Engineer: The target is an ASCH domain-containing protein: MKYNMNLNNGPFKSIKNGTKVIELRLNDEKRKLLKVGDEIEFTNRDTNEKLLVDIINLYNYASFDELYKHFDKIEMGYTADEVADPKDMETYYSKEEQEKYGVLGIKIKVKSRR

The starting binder is a nanobody: QWQLVESGGGLVQAGGSLRLSCTASGFTFSSNWMGWYRQTAGNEREWVAFIYRGGSTDYADSVKGRFTISRDNAKNTVYLQMNSLKPEDTAVYYCAAEAPSSFGADDGRGRYWGQGTPVTVSS

Predicted complex (target, then binder):
């Protein structure tokens, strides 16, 4: 299956250049459909550029507090001069929502070269 | 609740300068990546500049060398210094707060918008 998802410009560029390999989402009903081997076409919502990736693995956790223990900050999209803090996610996804749905780490690989 | 409020827009002659400000309230400003965007009538919103919470910056090609984004975490404020302004820089300018990691925009999360400040550059 091929899914379409949007990214803000910063994360899009990090995936395109290969530093970010873990996308972070709530494991909502739409995300529960994803399977390893599926494709995602990301659209940069700021530039409309597109990027095709394969889903290499899916990691389900109870919260972003737990998810952050398993990945390097660069892989998740932080810069080297940042400190990765799962509380960053709570601004956008409440603890209640995380408890309700769980969270998903999506490991991706860019389908580069033409 | 939390808000972003832009200010500093106005009318300026070509070749002139403006400094836009965007002040955040109701959330932890220092935890966010911040950006500036602009929109002209009938067009999609265009990315202009981005600042990571660690201070690294990035710019659209159309503004490199003329615009500078900066932030003051103590004041919960991001700035856009716009120099050597051109008529084609005329737009409504928006600031945005973005989560430092990648979230899809599919559910409207991971980015919050201000209301915008108009900038007009006359010849």
């Amino acid at each position: 299956m091929k899914y379409n998802m949007n990214l803000n410009n910063g994360p899009f560029k990090s995936i395109k250049n290969g530093t970010k390999v873990i996308e972070l989402r709530l494991n909502d009903e739409k995300r529960k459909l994803l399977k390893v081997g599926d494709e995602i076409e990301f659209t940069n919502r700021d530039t409309n550029e597109k990027l095709l990736v394969d889903i290499i693995n899916l990691y389900n956790y109870a919260s972003f507090d737990e998810l952050y223990k398993h990945f390097d900050k660069i892989e998740m999209g932080y810069t080297a001069d940042e400190v990765a803090d799962p509380k960053d996610m709570e601004t956008y996804y409440s603890k209640e929502e995380q408890e309700k749905y769980g969270v998903l780490g999506i490991k991706i690989k860019v389908k580069s070269r033409r | 609740q939390w808000q972003l409020v832009e200010s500093g827009g106005g009318l300026v002659q070509a070749g002139g300068s403006l400094r836009l400000s965007c002040t955040a309230s109701g959330f932890t400003f220092s935890s966010n990546w911040m950006g500036w965007y602009r929109q002209t009538a009938g067009n999609e919103r265009e990315w202009v500049a981005f600042i990571y919470r660690g201070g690294s910056t990035d710019y659209a090609d159309s503004v490199k060398g003329r615009f500078t984004i900066s932030r003051d975490n103590a004041k919960n404020t991001v700035y856009l210094q716009m120099n050597s302004l051109k008529p084609e820089d005329t737009a409504v300018y928006y600031c945005a707060a973005e989560a430092p990691s990648s979230f899809g925009a599919d559910d409207g999360r991971g980015r919050y918008w201000g209301q915008g400040t108009p900038v007009t550059v006359s010849s």

Where do they meet?

Analyst: The site includes a largely hydrophobic target patch around Leu24, Tyr78, Met89 and Tyr92, a polar stretch around Asn8 and Asp46, and the acidic Glu82 and Asp88. The nanobody's CDR3 loop makes most of the contacts. Numbering is sequential along each chain, without an antibody scheme. All structures and outcomes here are computed predictions, not laboratory measurements.

Engineer: The start is our baseline until a candidate beats it. What about Ser56→Thr in CDR2, with Gly110→Arg and Tyr112→Phe in CDR3?

Analyst: Predicted affinity decreases. Gly110 only grazes target Asn8 and Tyr92, and arginine may not fit there, but no reliable pose is available to show which substitution is responsible.

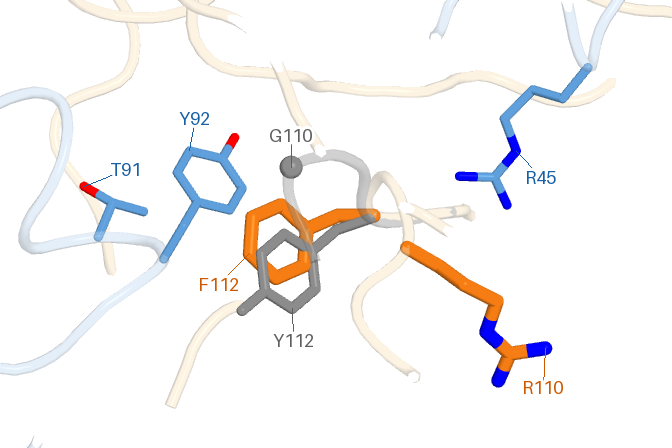
Gly110→Arg and Tyr112→Phe overlaid on the baseline pose by target Arg45, Thr91 and Tyr92, with old side chains gray, new ones orange and target residues blue. Dashes in these pictures mark polar contacts in a single prediction; a bond that most other predictions lack is treated as absent in the text.

Engineer: And Phe103→Tyr with Asp106→Ala, both in CDR3?

Analyst: That is a poorer predicted binder, and its placement is uncertain. Alanine cannot keep Asp106's salt bridge to target Arg31, while tyrosine adds a hydroxyl where Phe103 meets target Leu24, Met89 and Tyr93. Either could matter.

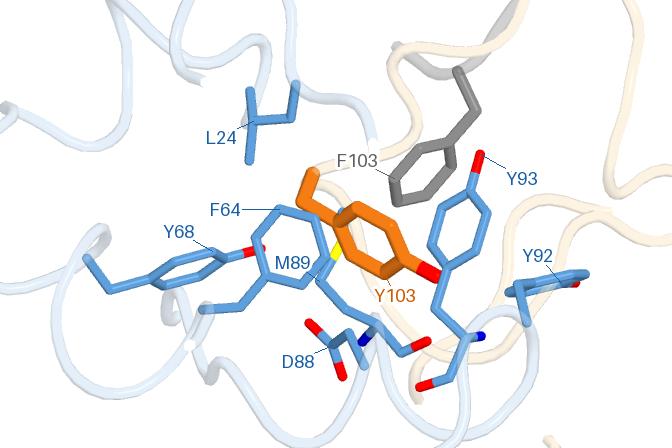
Phe103→Tyr overlaid on the baseline pose, near target Leu24, Met89 and Tyr93.

Engineer: What do Glu98→Ile and Tyr112→Thr do in CDR3?

Analyst: Computed binding is about level, so the baseline stays. Isoleucine still rests against target Asn8 and removes a negative charge near target Asp46, while threonine gives up a faint contact with target Thr91.

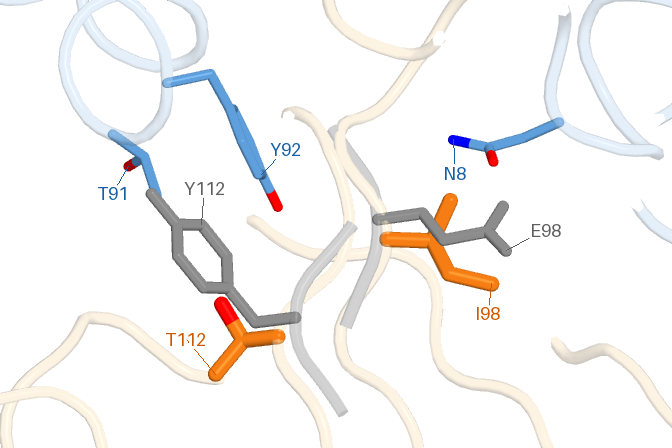
Glu98→Ile and Tyr112→Thr, with target Asn8, Thr91 and Tyr92.

Engineer: How about Tyr52→Leu and Asp58→Asn in CDR2, plus Arg111→Asp in CDR3?

Analyst: It is predicted to bind far worse, with no dependable pose. In the baseline, Asp58 pairs with target Lys13 and Arg111 with target Asp46. Neutralizing one charge and reversing the other probably breaks both salt bridges.

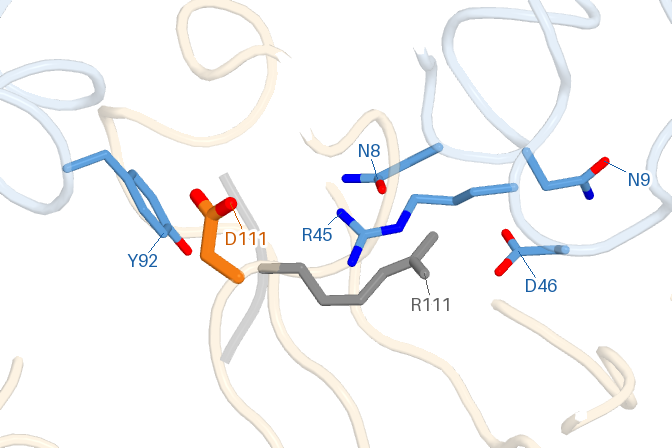
Arg111→Asp overlaid on the baseline pose, near target Asn8, Arg45 and Asp46.

Engineer: Gly54→Ala and Gly55→Ser in CDR2, with Ser102→Thr in CDR3?

Analyst: Predicted affinity hardly moves, and none is kept. Position 102 trades a hydrogen bond to target Glu23 and contact with Pro11 for packing against target Met89, which may be an even exchange.

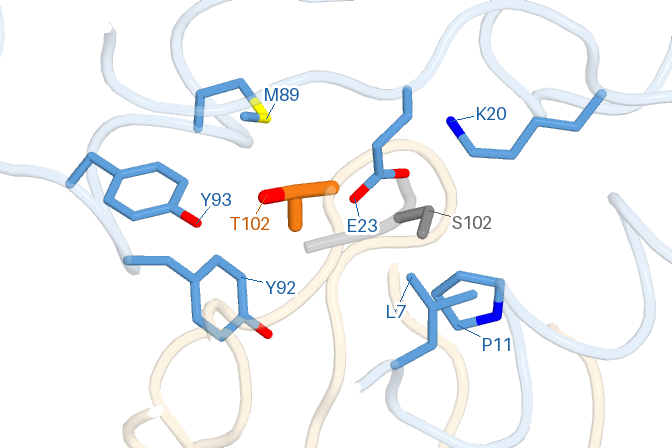
Ser102→Thr, with target Pro11, Glu23 and Met89.

Engineer: What if CDR2 takes Tyr52→Ser, Arg53→Gln and Asp58→Gly?

Analyst: Computed binding goes down. The pose is unresolved, but lost charge pairing is a plausible cause: glutamine cannot replace Arg53's salt bridges to target Glu82 and Asp88, and glycine offers target Lys13 no counter-charge.

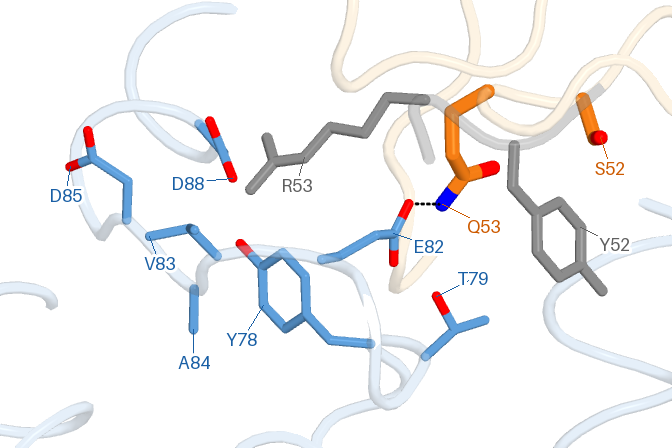
Arg53→Gln and Tyr52→Ser, with target Thr79, Glu82 and Asp88.

Engineer: And Trp33→Lys in CDR1 with Glu98→Trp in CDR3?

Analyst: This candidate is predicted to bind worse and cannot be placed with confidence. It removes the ring lying against target Gly10 and Pro11 and adds bulk beside target Asn8, either of which could disturb the fit.

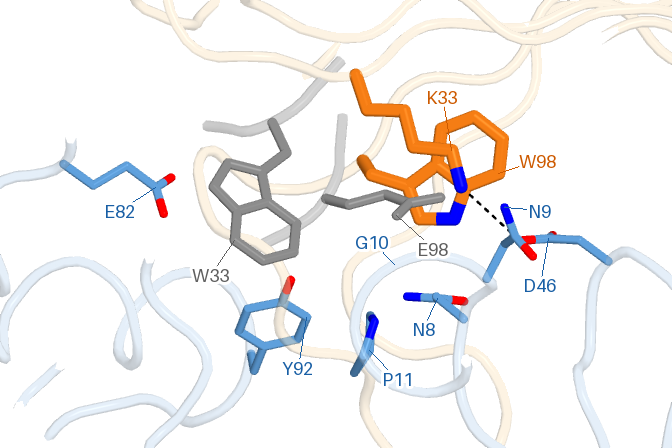
Trp33→Lys and Glu98→Trp, with target Asn8, Gly10 and Pro11.

Engineer: Gly54→Asn in CDR2, with Ala99→Gly and Asp107→Tyr in CDR3?

Analyst: Predicted affinity decreases. Ala99 sits against target Tyr92, and glycine would remove its methyl group and perhaps loosen the loop. Without a trustworthy pose, that remains a guess.

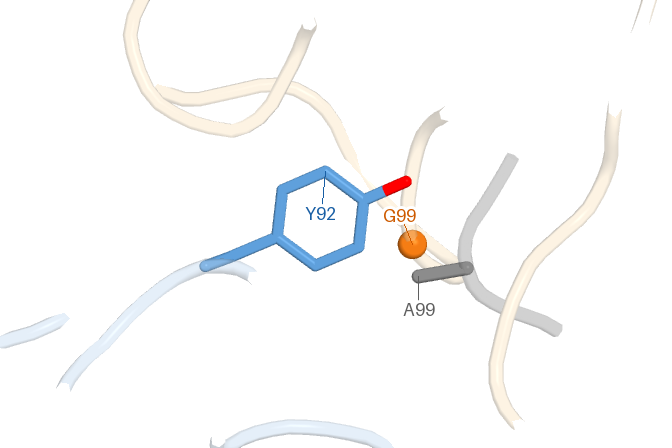
Ala99→Gly beside target Tyr92.

Engineer: What about Asn32→Phe in CDR1, with Gly54→Ser and Ser56→His in CDR2?

Analyst: Computed binding is essentially unchanged, so the start remains the baseline. These positions look peripheral: Phe32 brushes target Thr91, Ser54 skims target Asp81, and His56 finds no lasting partner.

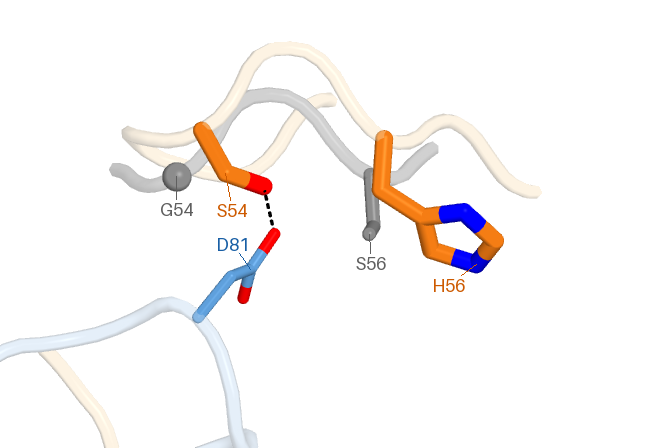
Gly54→Ser and Ser56→His, with target Asp81.

Engineer: What does Phe103→Asp do in CDR3?

Analyst: Predicted affinity increases greatly, and this becomes the baseline. The ring's contacts with target Leu24, Met89 and Tyr93 give way to aspartate lying against Glu23, Leu24 and Arg25. The positive Arg25 may offset repulsion from Glu23. Framework contacts may contribute too: binder Tyr37 moves its hydrogen bond from target Asp46 to Asn9, and binder Glu44 gains one to target Asn48.

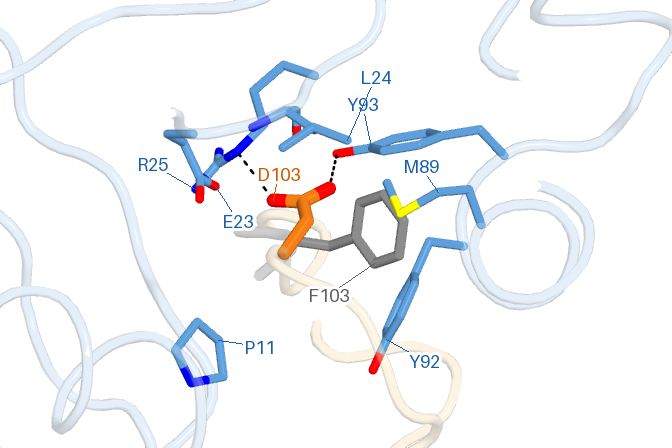
Phe103→Asp, with target Glu23, Leu24, Arg25 and Met89.

Engineer: Ser102→Gly, Asp103→Ile and Arg109→Lys, all in CDR3?

Analyst: That is a far poorer predicted binder. Isoleucine leaves target Arg25 for Met89 and Tyr92, and the new framework hydrogen bonds vanish. Lys109 keeps the salt bridge to target Glu97 but loses the hydrogen bond to Tyr92's backbone, so the cost may be shared.

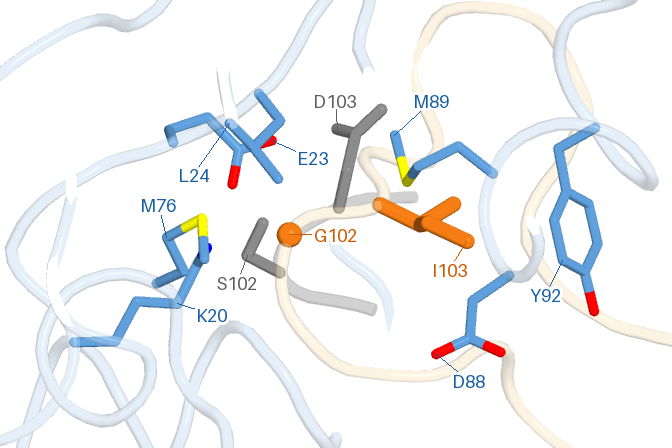
Asp103→Ile and Ser102→Gly, with target Leu24, Met89 and Tyr92.

Engineer: How about Tyr52→Arg in CDR2 and Asp106→Ser in CDR3?

Analyst: Computed binding goes down sharply. Asp106 hydrogen-bonds to target Asn6 and pairs with target Arg25 and Arg31, whereas neutral serine makes only glancing contacts. That loss may outweigh Arg52's new hydrogen bond to target Ser14.

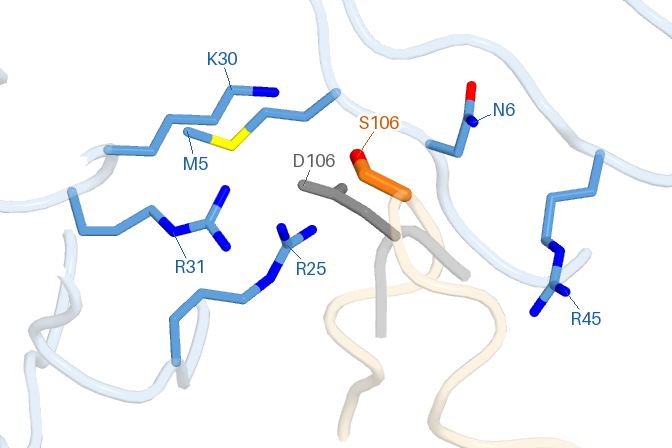
Asp106→Ser, with target Asn6, Arg25 and Arg31.

Engineer: And Asn32→Phe in CDR1, with Ser101→Pro and Ser102→Gly in CDR3?

Analyst: It is predicted to bind better, and all three join the baseline. Where Ser101 makes only light contact, proline nestles against target Leu24, Gly77, Tyr78 and Met89. Gly102 gives up packing against Leu24, and Phe32 just reaches target Thr91. A nonpolar ring plausibly suits this patch, though proline's effect is not isolated.

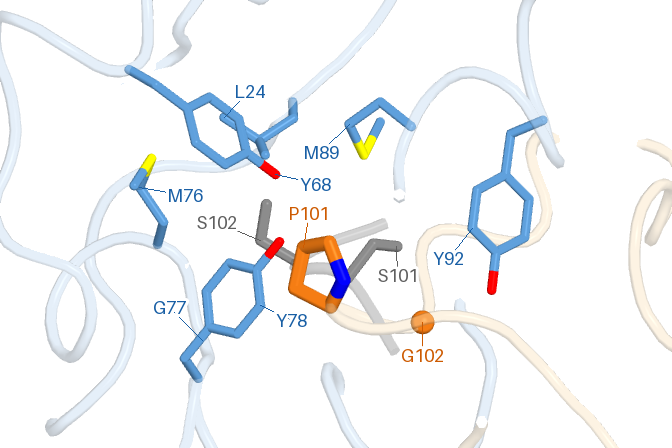
Ser101→Pro and Ser102→Gly, with target Leu24, Tyr78 and Met89.

Engineer: Pro100→Arg and Gly104→Thr in the same loop?

Analyst: Predicted affinity decreases steeply. Arginine keeps proline's contact with target Tyr78 but brings positive charge near target Lys20. Threonine gains contacts with target Leu7 and Tyr93, yet replacing both a proline and a glycine may distort the loop.

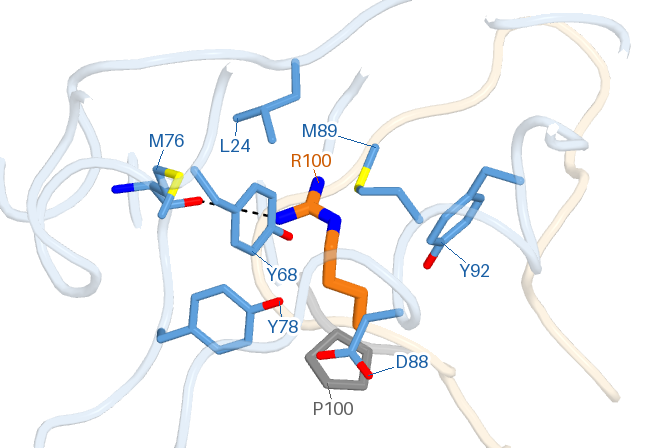
Pro100→Arg, with target Tyr78, Asp88 and Met89.

Engineer: What about Asp103→Arg alone?

Analyst: The candidate is a poorer predicted binder. Arginine gains hydrogen bonds to target Asn8, Tyr92 and Tyr93, but sits near target Arg25 and Arg31. That repulsion seems to cost more than aspartate's closeness to target Glu23.

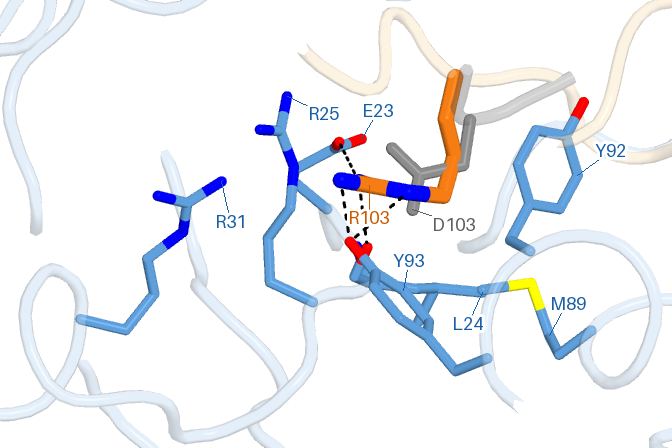
Asp103→Arg, with target Glu23, Arg25, Arg31 and Tyr93.

Engineer: Ser56→Lys in CDR2 with Arg111→Asn in CDR3?

Analyst: Computed binding goes up, and both are carried forward. Arg111 pairs with target Asp46 but lies close to the target's positive Arg45. Neutral asparagine hydrogen-bonds to target Asn8 and Asp46 and rests against that arginine, presumably relieving repulsion. Lys56 may also help, lying against target Thr79 where serine only skims Asp81.

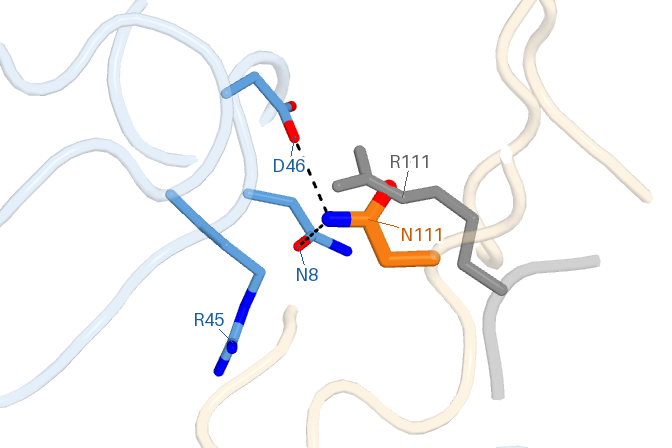
Arg111→Asn, with target Asn8, Arg45 and Asp46.

Engineer: How do Arg53→Asn and Gly54→Tyr fare in CDR2?

Analyst: That candidate is predicted to bind much worse. Asparagine hydrogen-bonds to target Glu82, but arginine's salt bridges to Glu82 and Asp88 and its hydrogen bond to the backbone of target Val83 are gone. Tyr54's packing against target Thr79 and Asp81 apparently cannot compensate.

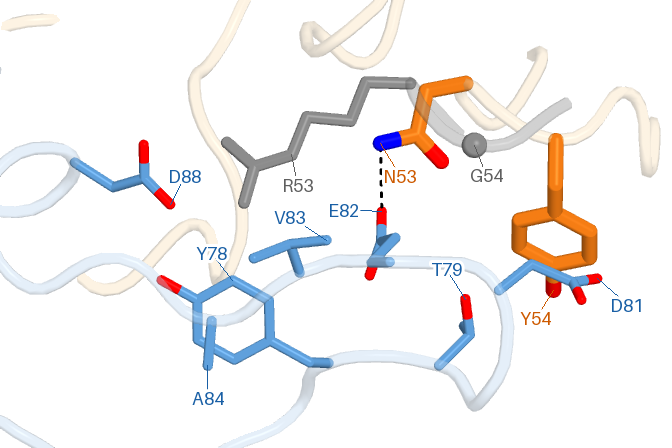
Arg53→Asn and Gly54→Tyr, with target Thr79, Asp81, Glu82 and Asp88.

Engineer: And Ala99→Ser in CDR3?

Analyst: Predicted affinity holds steady, so alanine stays. Serine preserves the contacts with target Thr91 and Tyr92 and adds a hydrogen bond to the backbone of target Asp88, while binder Asn111 loses one to target Asn8.

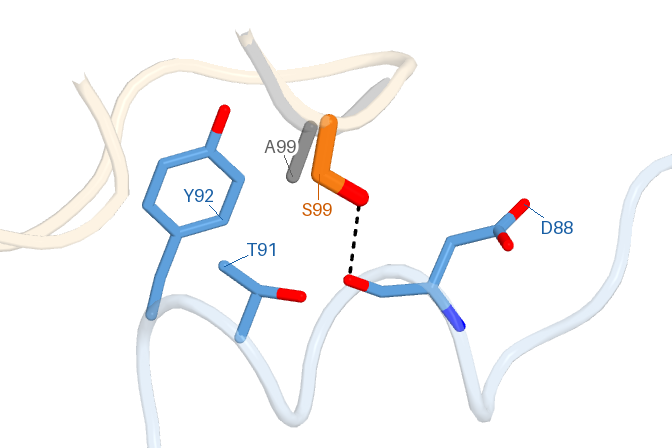
Ala99→Ser, with target Asp88, Thr91 and Tyr92.

Engineer: Which candidate ranks highest overall?

Analyst: The one carrying Asn32→Phe, Ser56→Lys, Ser101→Pro, Ser102→Gly, Phe103→Asp and Arg111→Asn. It is a far better predicted binder than the start, with a confidently modelled interface: QWQLVESGGGLVQAGGSLRLSCTASGFTFSSFWMGWYRQTAGNEREWVAFIYRGGKTDYADSVKGRFTISRDNAKNTVYLQMNSLKPEDTAVYYCAAEAPPGDGADDGRGNYWGQGTPVTVSS

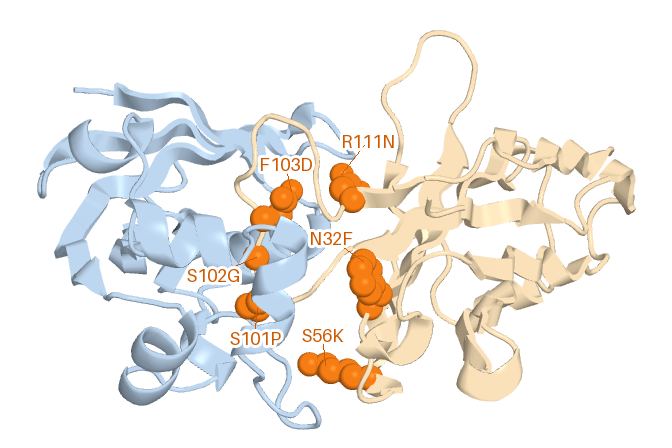
The whole final complex, with the target pale blue, the binder pale orange and side chains that differ from the start as orange spheres.

Engineer: What does this target want from a binder?

Analyst: The predictions most clearly favor aspartate at binder position 103, over phenylalanine or arginine. Its contacts shift between candidates, ending at target Tyr92, so the reason is less certain than the preference. They also favor proline and glycine at 101 and 102 by the hydrophobic patch, and a neutral hydrogen-bonding residue at 111 by target Arg45 and Asp46, although these come with other substitutions.

The favored candidates keep binder Arg53, Asp58, Asp106 and Arg109 facing opposite charges, Trp33 near target Gly10, and a small side chain at 99 against target Tyr92. The predictions argue against neutralizing those charged anchors, or putting arginine at 100 or 103, near the target's own positive charges. Extra contacts alone do not ensure better computed binding.